Nanobody design against ketohydroxyglutarate aldolase

The target, ketohydroxyglutarate aldolase from Thermocrispum (possibly a single domain of it): MVVAAQQQVLISVDTDVPEQISDIAARLAAAGLDVSAVHDTISVITGTADEDVIGALEQIPGVVEIERQRSVGIAPPESDVQ

The starting binder, a 122-residue nanobody: QVQLVESGGGSVQPGGSLRLSCVVSGYTISDLVIGWFRQVPGKGLEWVSGIVPSTGDTYYADSVKGRFTISQDNAKNTVYLQMNSLKPEDTAMYYCAARIIYGGILTGIKYWGKGTQVTVSS

Folding the sequences together gives this model.
Amino acid sequence: MVVAAQQQVLISVDTDVPEQISDIAARLAAAGLDVSAVHDTISVITGTADEDVIGALEQIPGVVEIERQRSVGIAPPESDVQ
Amino acid sequence: QVQLVESGGGSVQPGGSLRLSCVVSGYTISDLVIGWFRQVPGKGLEWVSGIVPSTGDTYYADSVKGRFTISQDNAKNTVYLQMNSLKPEDTAMYYCAARIIYGGILTGIKYWGKGTQVTVSS
Repeated sequence: MVVAAQQQVLISVDTDVPEQISDIAARLAAAGLDVSAVHDTISVITGTADEDVIGALEQIPGVVEIERQRSVGIAPPESDVQ
Repeated sequence: QVQLVESGGGSVQPGGSLRLSCVVSGYTISDLVIGWFRQVPGKGLEWVSGIVPSTGDTYYADSVKGRFTISQDNAKNTVYLQMNSLKPEDTAMYYCAARIIYGGILTGIKYWGKGTQVTVSS
């Protein structure tokens, strides 16, 4: 299984309670984000997504901002995803 | 624990339709996030569509919006992908995948089906 290059993203969310961030994370995952971590105390979700998916992620309710992590001199990740 | 079995693939001419099924066992789909992914040989995995069965929220890649519809049948513990107006570029192995929501928290473990082939050619 070959996985295309993905963008690492940091997603700031607008939540008043931790349970709302979990709902936002589920929506993001359903919308194509490979969620790596949910940081409820700082209202941040991290993960990877194809570049052409990121625009749709910005439109999910509760998402404030998506930052793309710069990739400089980094070898491609392992091709298999399990 | 979670098992996913896809079916409904096949060969069809451009403009045709297929409906894929993802039958889930081991968990109720209301406790999952479920997505459809596809892969063309020699290319990476592409996310196609996703659903949060507990809320009914659905999402689509731009390349399939208006042509594909993801849906659920909770009584059958099944998620469907209705694919209309099929194009040759939709030819791929289609997989369903799930992540568990446990205690209101999305877990990091993904479960994958074996895939079902969709071929669109004249």

Numbering runs sequentially along each chain, without an antibody scheme. The site centres on an alanine-rich helical face of the target: Ser22, Ala25, Ala26, Arg27, Ala29, Ala30 and Ala31. Beside it lie Gly32 and Ile60 in loops, Val53 in a helix, and Asp34, Val35 and Val38 in strand segments. All structures and outcomes here are computed predictions, and none has been confirmed by experiment.

At the start, binder Val33, Trp47, Tyr59 and Leu106 cover the nonpolar surface. Binder Asp57 forms a salt bridge with target Arg27, while binder Arg99 and Lys110 pair with target Asp34. Every edit is to the binder, and each trial is compared with the reference, the best design so far.

Trial 1. Q: What happens with Gly50Arg in CDR2 and Arg99Gly in CDR3? A: The pair ranks far lower and is dropped. In the reference, Gly50 grazes target Ala30, and Arg99 forms a salt bridge with Asp34 while hydrogen-bonding to the backbone of Val35 and resting against it. The variant has no reliable pose. Arginine may crowd the helix and glycine cannot make Arg99's side-chain contacts, but the two effects cannot be separated.

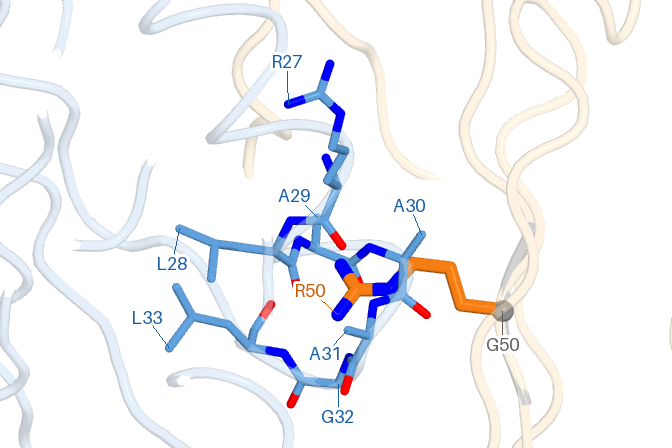
Gly50Arg laid onto the earlier pose near target Ala29, Ala30 and Ala31, with the old side chain gray, the new one orange and target residues blue. Each close-up shows one of several predicted models, with close polar atoms joined by dashes; some don't hold up in repeat predictions, and the text doesn't count them.

Trial 2. Q: How does Thr55Val in CDR2 fare? A: It ranks higher and becomes the reference. Thr55 has no consistent target contact, whereas valine lightly brushes target Arg27, and binder Val52 now packs against that arginine too. Replacing a hydroxyl with a methyl may suit the nonpolar stem of Arg27 and help the loop settle there.

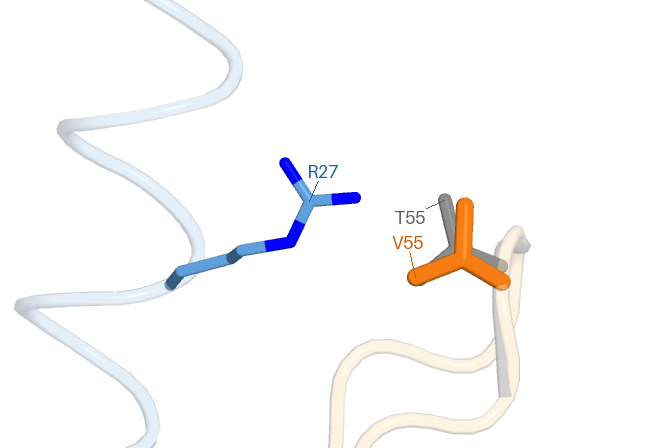
Thr55Val with target Arg27.

Trial 3. Q: What does Val33Leu in CDR1 do? A: Predicted affinity falls sharply, so valine stays. Val33 sits against target Ala26, Ala29 and Ala30, and with leucine the complex cannot be placed with confidence. Both residues are hydrophobic, which points to shape: the longer side chain probably does not fit so close to the helix.

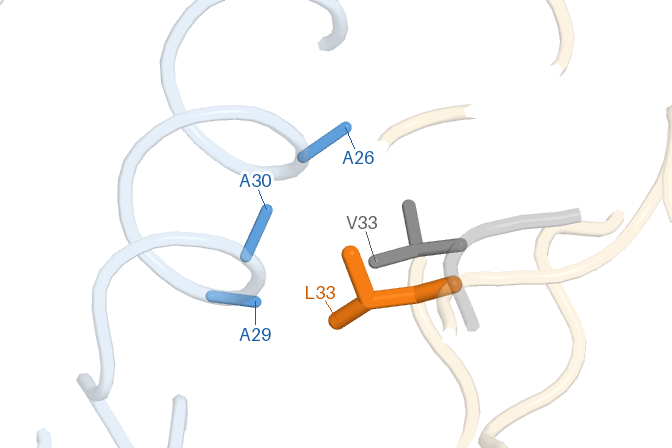
Val33Leu with target Ala26, Ala29 and Ala30.

Trial 4. Q: What comes of Leu106Lys in CDR3? A: It ranks far worse and is discarded. Leu106 lies on target Ala25, Ala26 and Val35, while the lysine variant finds no dependable pose. These methyl-bearing residues offer nothing to offset a buried charge, which is the likely cost.

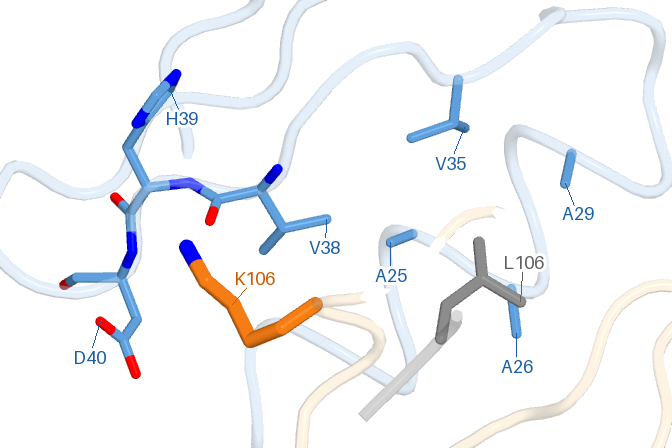
Leu106Lys laid onto the earlier pose near target Ala25, Ala26 and Val35.

Trial 5. Q: What about Val55Thr in CDR2 together with Lys110Asn in CDR3? A: The combination is expected to hurt, and neither edit is kept. Position 55 loses its light touch on target Arg27, and neutral Asn110 makes no steady contact where lysine had a salt bridge with Asp34. Since Val55Thr undoes the gain of trial 2, the value of that salt bridge alone remains unknown.

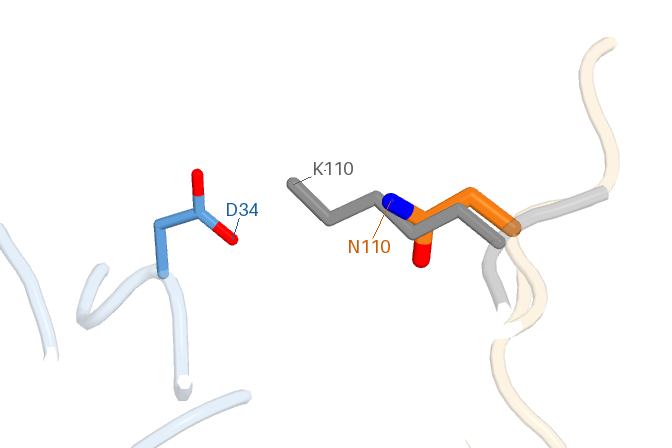
Lys110Asn with target Asp34.

Trial 6. Q: How do Ile101Val and Leu106Asn, both in CDR3, compare with the reference? A: Together they rank much lower and are set aside. Ile101 only skims target Ala26, while Leu106 covers Ala25, Ala26 and Val35. No trustworthy pose emerges after the change. A polar amide on this nonpolar patch is a plausible cause, in line with trial 4, but the shortening at 101 may also contribute.

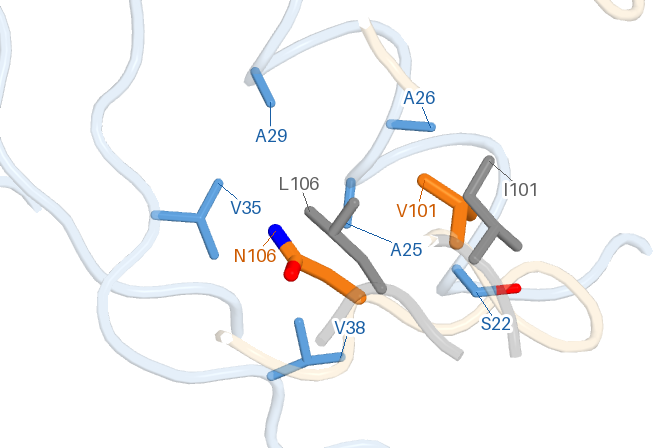
Leu106Asn and Ile101Val laid onto the earlier pose near target Ala25, Ala26 and Val35.

Trial 7. Q: What follows from Arg99Asn and Leu106Phe in CDR3? A: Predicted affinity rises, and both edits enter the reference. Phe106 keeps leucine's contacts with target Ala25, Ala26 and Val35, extends to Ser22 and Ala29, and forms a backbone hydrogen bond to Ser22. Asn99 gives up arginine's hydrogen bond to the Val35 backbone and just reaches Ala29. Elsewhere in the binder, Gly104 loses its hydrogen bond to Ser22 and Val52 gains packing on Ala26. The broad ring seems to cover the patch more fully, though this trial alone cannot divide the credit.

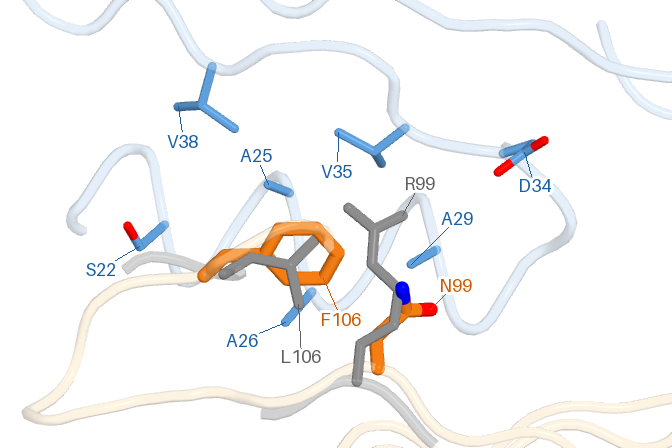
Leu106Phe and Arg99Asn with target Ser22, Ala25, Ala26, Ala29, Asp34 and Val35.

Trial 8. Q: What is the effect of Gly50Ser in CDR2? A: It ranks far below the reference, which keeps glycine. Gly50 now shares a backbone-to-backbone hydrogen bond with target Ala30, and the serine variant yields no confident pose. With the main chains this close, even a small side chain may be too much.

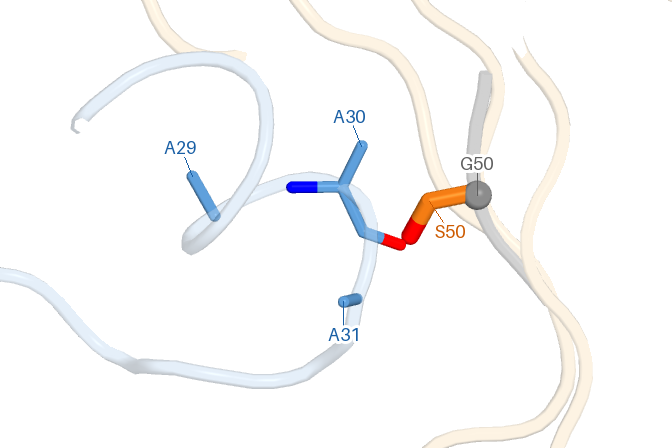
Gly50Ser laid onto the earlier pose near target Ala29, Ala30 and Ala31.

Trial 9. Q: Where does Tyr59Asn in CDR2 rank? A: Far lower, so it is not carried forward. Tyr59 spans target Arg27, Ala30, Ala31 and Ile60, and with asparagine the binding pose becomes uncertain. A short polar amide presumably cannot replace the ring's wide nonpolar surface.

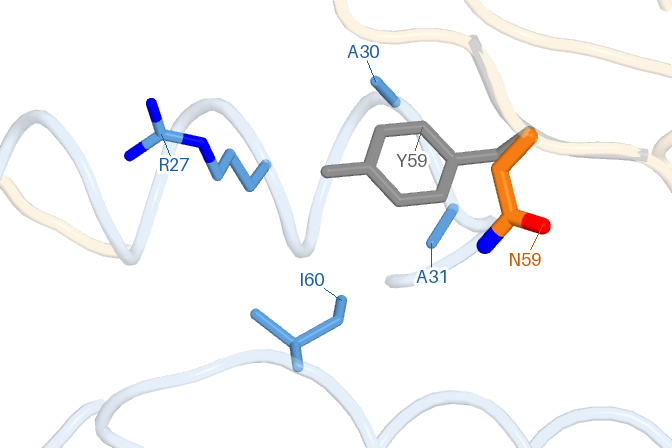
Tyr59Asn laid onto the earlier pose near target Arg27, Ala30, Ala31 and Ile60.

Trial 10. Q: And Tyr59Glu, at the same position? A: This edit is expected to hurt badly, and tyrosine remains. Glutamate could in principle pair with target Arg27, but no reliable pose forms. The rest of what tyrosine covers, Ala30, Ala31 and Ile60, is nonpolar and probably a poor setting for a carboxylate.

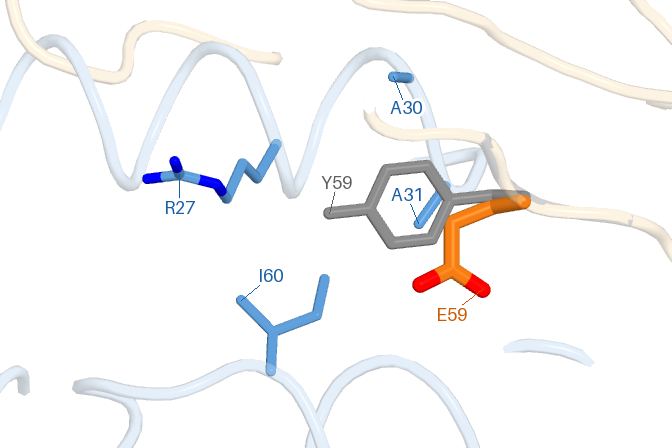
Tyr59Glu laid onto the earlier pose near target Arg27, Ala30, Ala31 and Ile60.

Trial 11. Q: What does Val52Tyr in CDR2 bring? A: A large fall in predicted affinity, so the edit is dropped. Val52 nestles against target Ala26 and Arg27, whereas the tyrosine variant cannot be docked with confidence. A space that suits compact valine probably has no room for an aromatic ring.

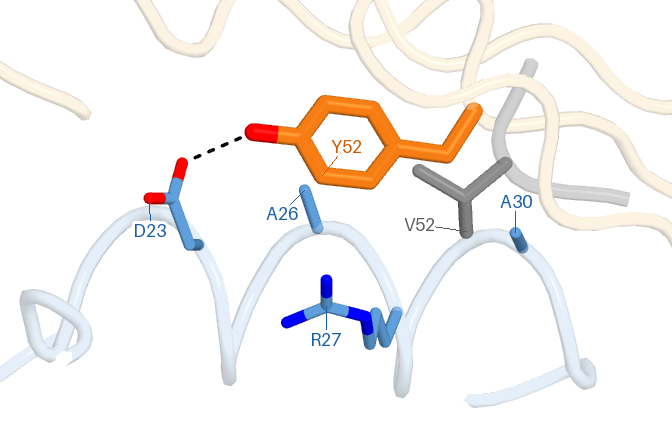
Val52Tyr with target Asp23, Ala26, Arg27 and Ala30.

Trial 12. Q: How does Asp31Asn in CDR1 turn out? A: It ranks better and becomes the new reference. Neither aspartate nor asparagine touches the target consistently, so the contacts do not explain the gain. Removing a negative charge might favor the approach to an acidic target, but that is conjecture.

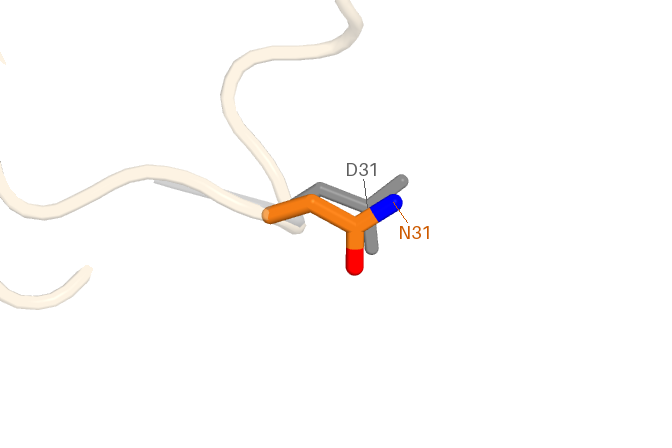
Asp31Asn, with no target residue close enough to be drawn.

Trial 13. Q: What happens with Gly50Pro in CDR2? A: The design ranks far worse, and glycine is retained. The reference has a main-chain hydrogen bond between Gly50 and target Ala30, while proline leaves no dependable pose. Proline adds bulk, restricts the backbone and lacks an amide hydrogen. Taken with the serine and arginine variants, this suggests that the position has no room for a side chain.

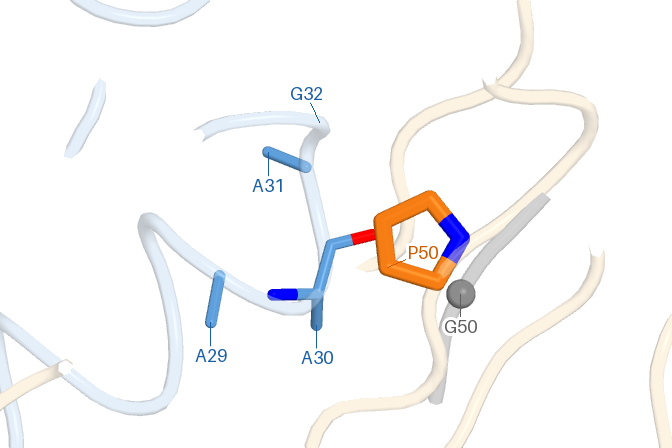
Gly50Pro laid onto the earlier pose near target Ala29, Ala30, Ala31 and Gly32.

Trial 14. Q: What is the result of Asn99Arg in CDR3? A: Predicted affinity falls steeply, so Asn99 stays. Asparagine only grazes target Ala29, while arginine makes a salt bridge with Asp34 and a hydrogen bond to the Val35 backbone. However, binder Phe106 loses its hydrogen bond to Ser22 and its packing on Ser22 and Ala25, touching Val38 instead, and binder Ile101 comes to rest on Ser22 and Ala26. Arginine appears to shift the ring off its place on the helix, costing more than the new polar contacts return. This isolates asparagine as the better partner for Phe106.

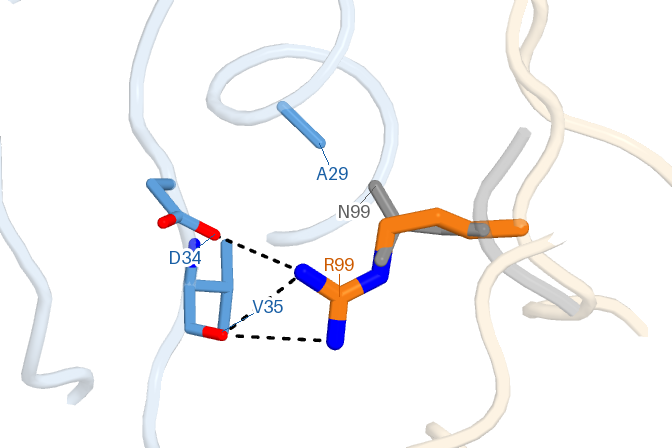
Asn99Arg with target Ala29, Asp34 and Val35.

Trial 15. Q: How does Gly104Trp in CDR3 fare? A: It ranks lower and is not adopted. Gly104 barely reaches target Ser22, whereas tryptophan packs against Pro18 and Glu19. Binder Ile101 gains contact with Ala26 and Phe106 with Val38, but Phe106 loses its backbone hydrogen bond to Ser22. As in trial 14, added contacts seem not to make up for disturbing the loop around Phe106.

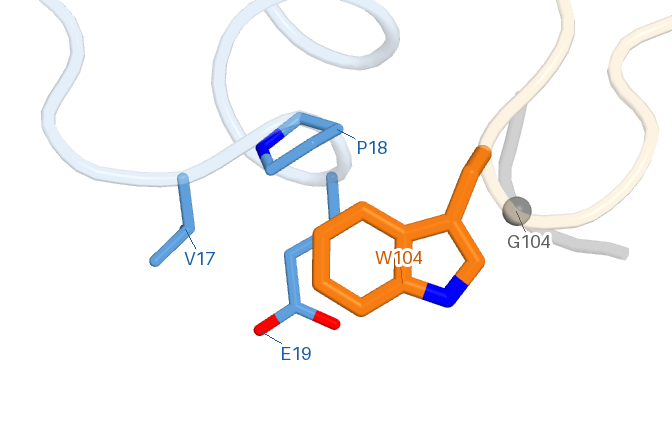
Gly104Trp with target Val17, Pro18 and Glu19, the old binder laid onto the new pose.

Trial 16. Q: What does Phe106Leu in CDR3 do? A: It ranks much worse, and phenylalanine is kept. Leucine preserves the backbone hydrogen bond to target Ser22 and still lies on Ala25 and Val35, but loses the packing on Ser22, Ala26 and Ala29. Because the hydrogen bond survives, the ring's wider coverage is the likely advantage. With trial 14, this shows that each edit from trial 7 matters in the presence of the other.

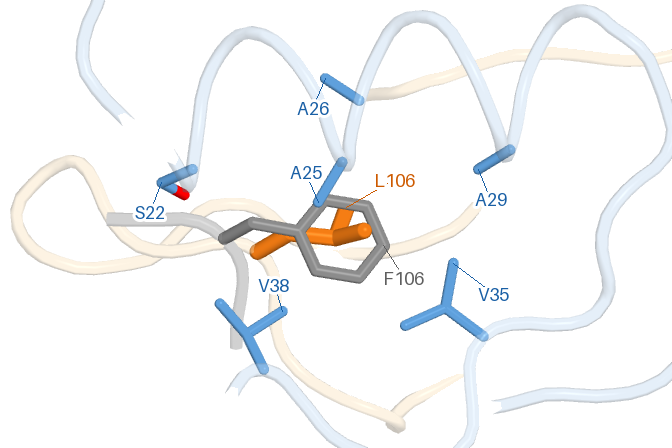
Phe106Leu with target Ser22, Ala25, Ala26, Ala29, Val35 and Val38.

Trial 17. Q: What comes of Tyr59Lys in CDR2? A: It is expected to hurt greatly and is discarded. Tyr59 here rests on target Ala30, Ala31 and Ile60, and the lysine variant has no confident pose. Neutral, acidic and basic replacements all rank far lower, so the shared problem is probably the loss of the ring.

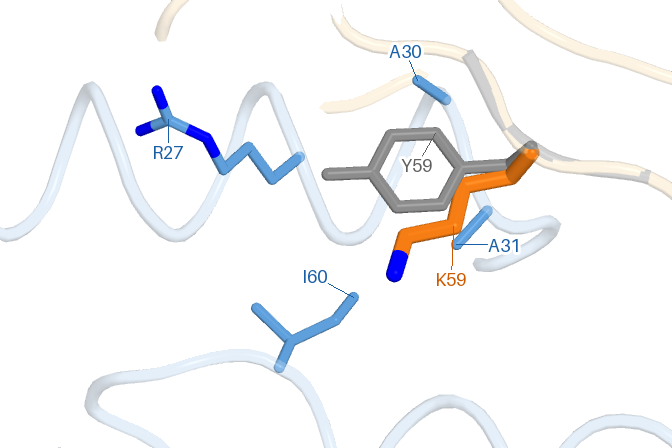
Tyr59Lys laid onto the earlier pose near target Arg27, Ala30, Ala31 and Ile60.

The best design is the reference from trial 12, carrying Asp31Asn, Thr55Val, Arg99Asn and Leu106Phe. It ranks far higher than the start, and its interface is predicted with confidence.

Its sequence: QVQLVESGGGSVQPGGSLRLSCVVSGYTISNLVIGWFRQVPGKGLEWVSGIVPSVGDTYYADSVKGRFTISQDNAKNTVYLQMNSLKPEDTAMYYCAANIIYGGIFTGIKYWGKGTQVTVSS

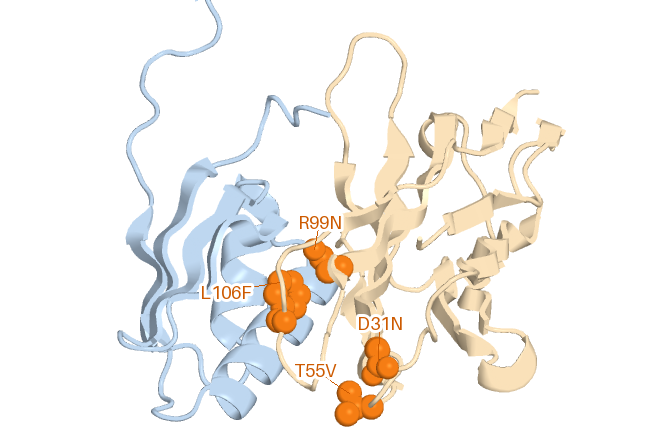
The whole final complex, with the target pale blue, the binder pale orange and the side chains that differ from the start as orange spheres.

The predictions favor a binder that fits closely over the target's alanine-rich helix, with aromatic rings on either side of a compact centre. Binder Phe106 covers target Ser22, Ala25, Ala26, Ala29 and Val35, and does better beside asparagine than arginine at 99. Binder Tyr59 covers Ala30, Ala31 and Ile60. Framework Trp47, never varied, packs on Ala30, Ala31, Gly32 and Val53 and hydrogen-bonds to the Ala30 backbone. In the centre, the predictions favor small valines at binder positions 33 and 52, and glycine at 50, where the backbones meet.

Toward the edges, they prefer binder Val55 near target Arg27 and neutral Asn31 away from the interface. Salt bridges from binder Asp57 to Arg27 and from Lys110 to Asp34 persist, though neither is tested alone. What they disfavor is extra bulk at 33, 50 or 52, polar or charged replacements at 59 or 106, and large side chains at 99 or 104 that gain contacts while disturbing Phe106.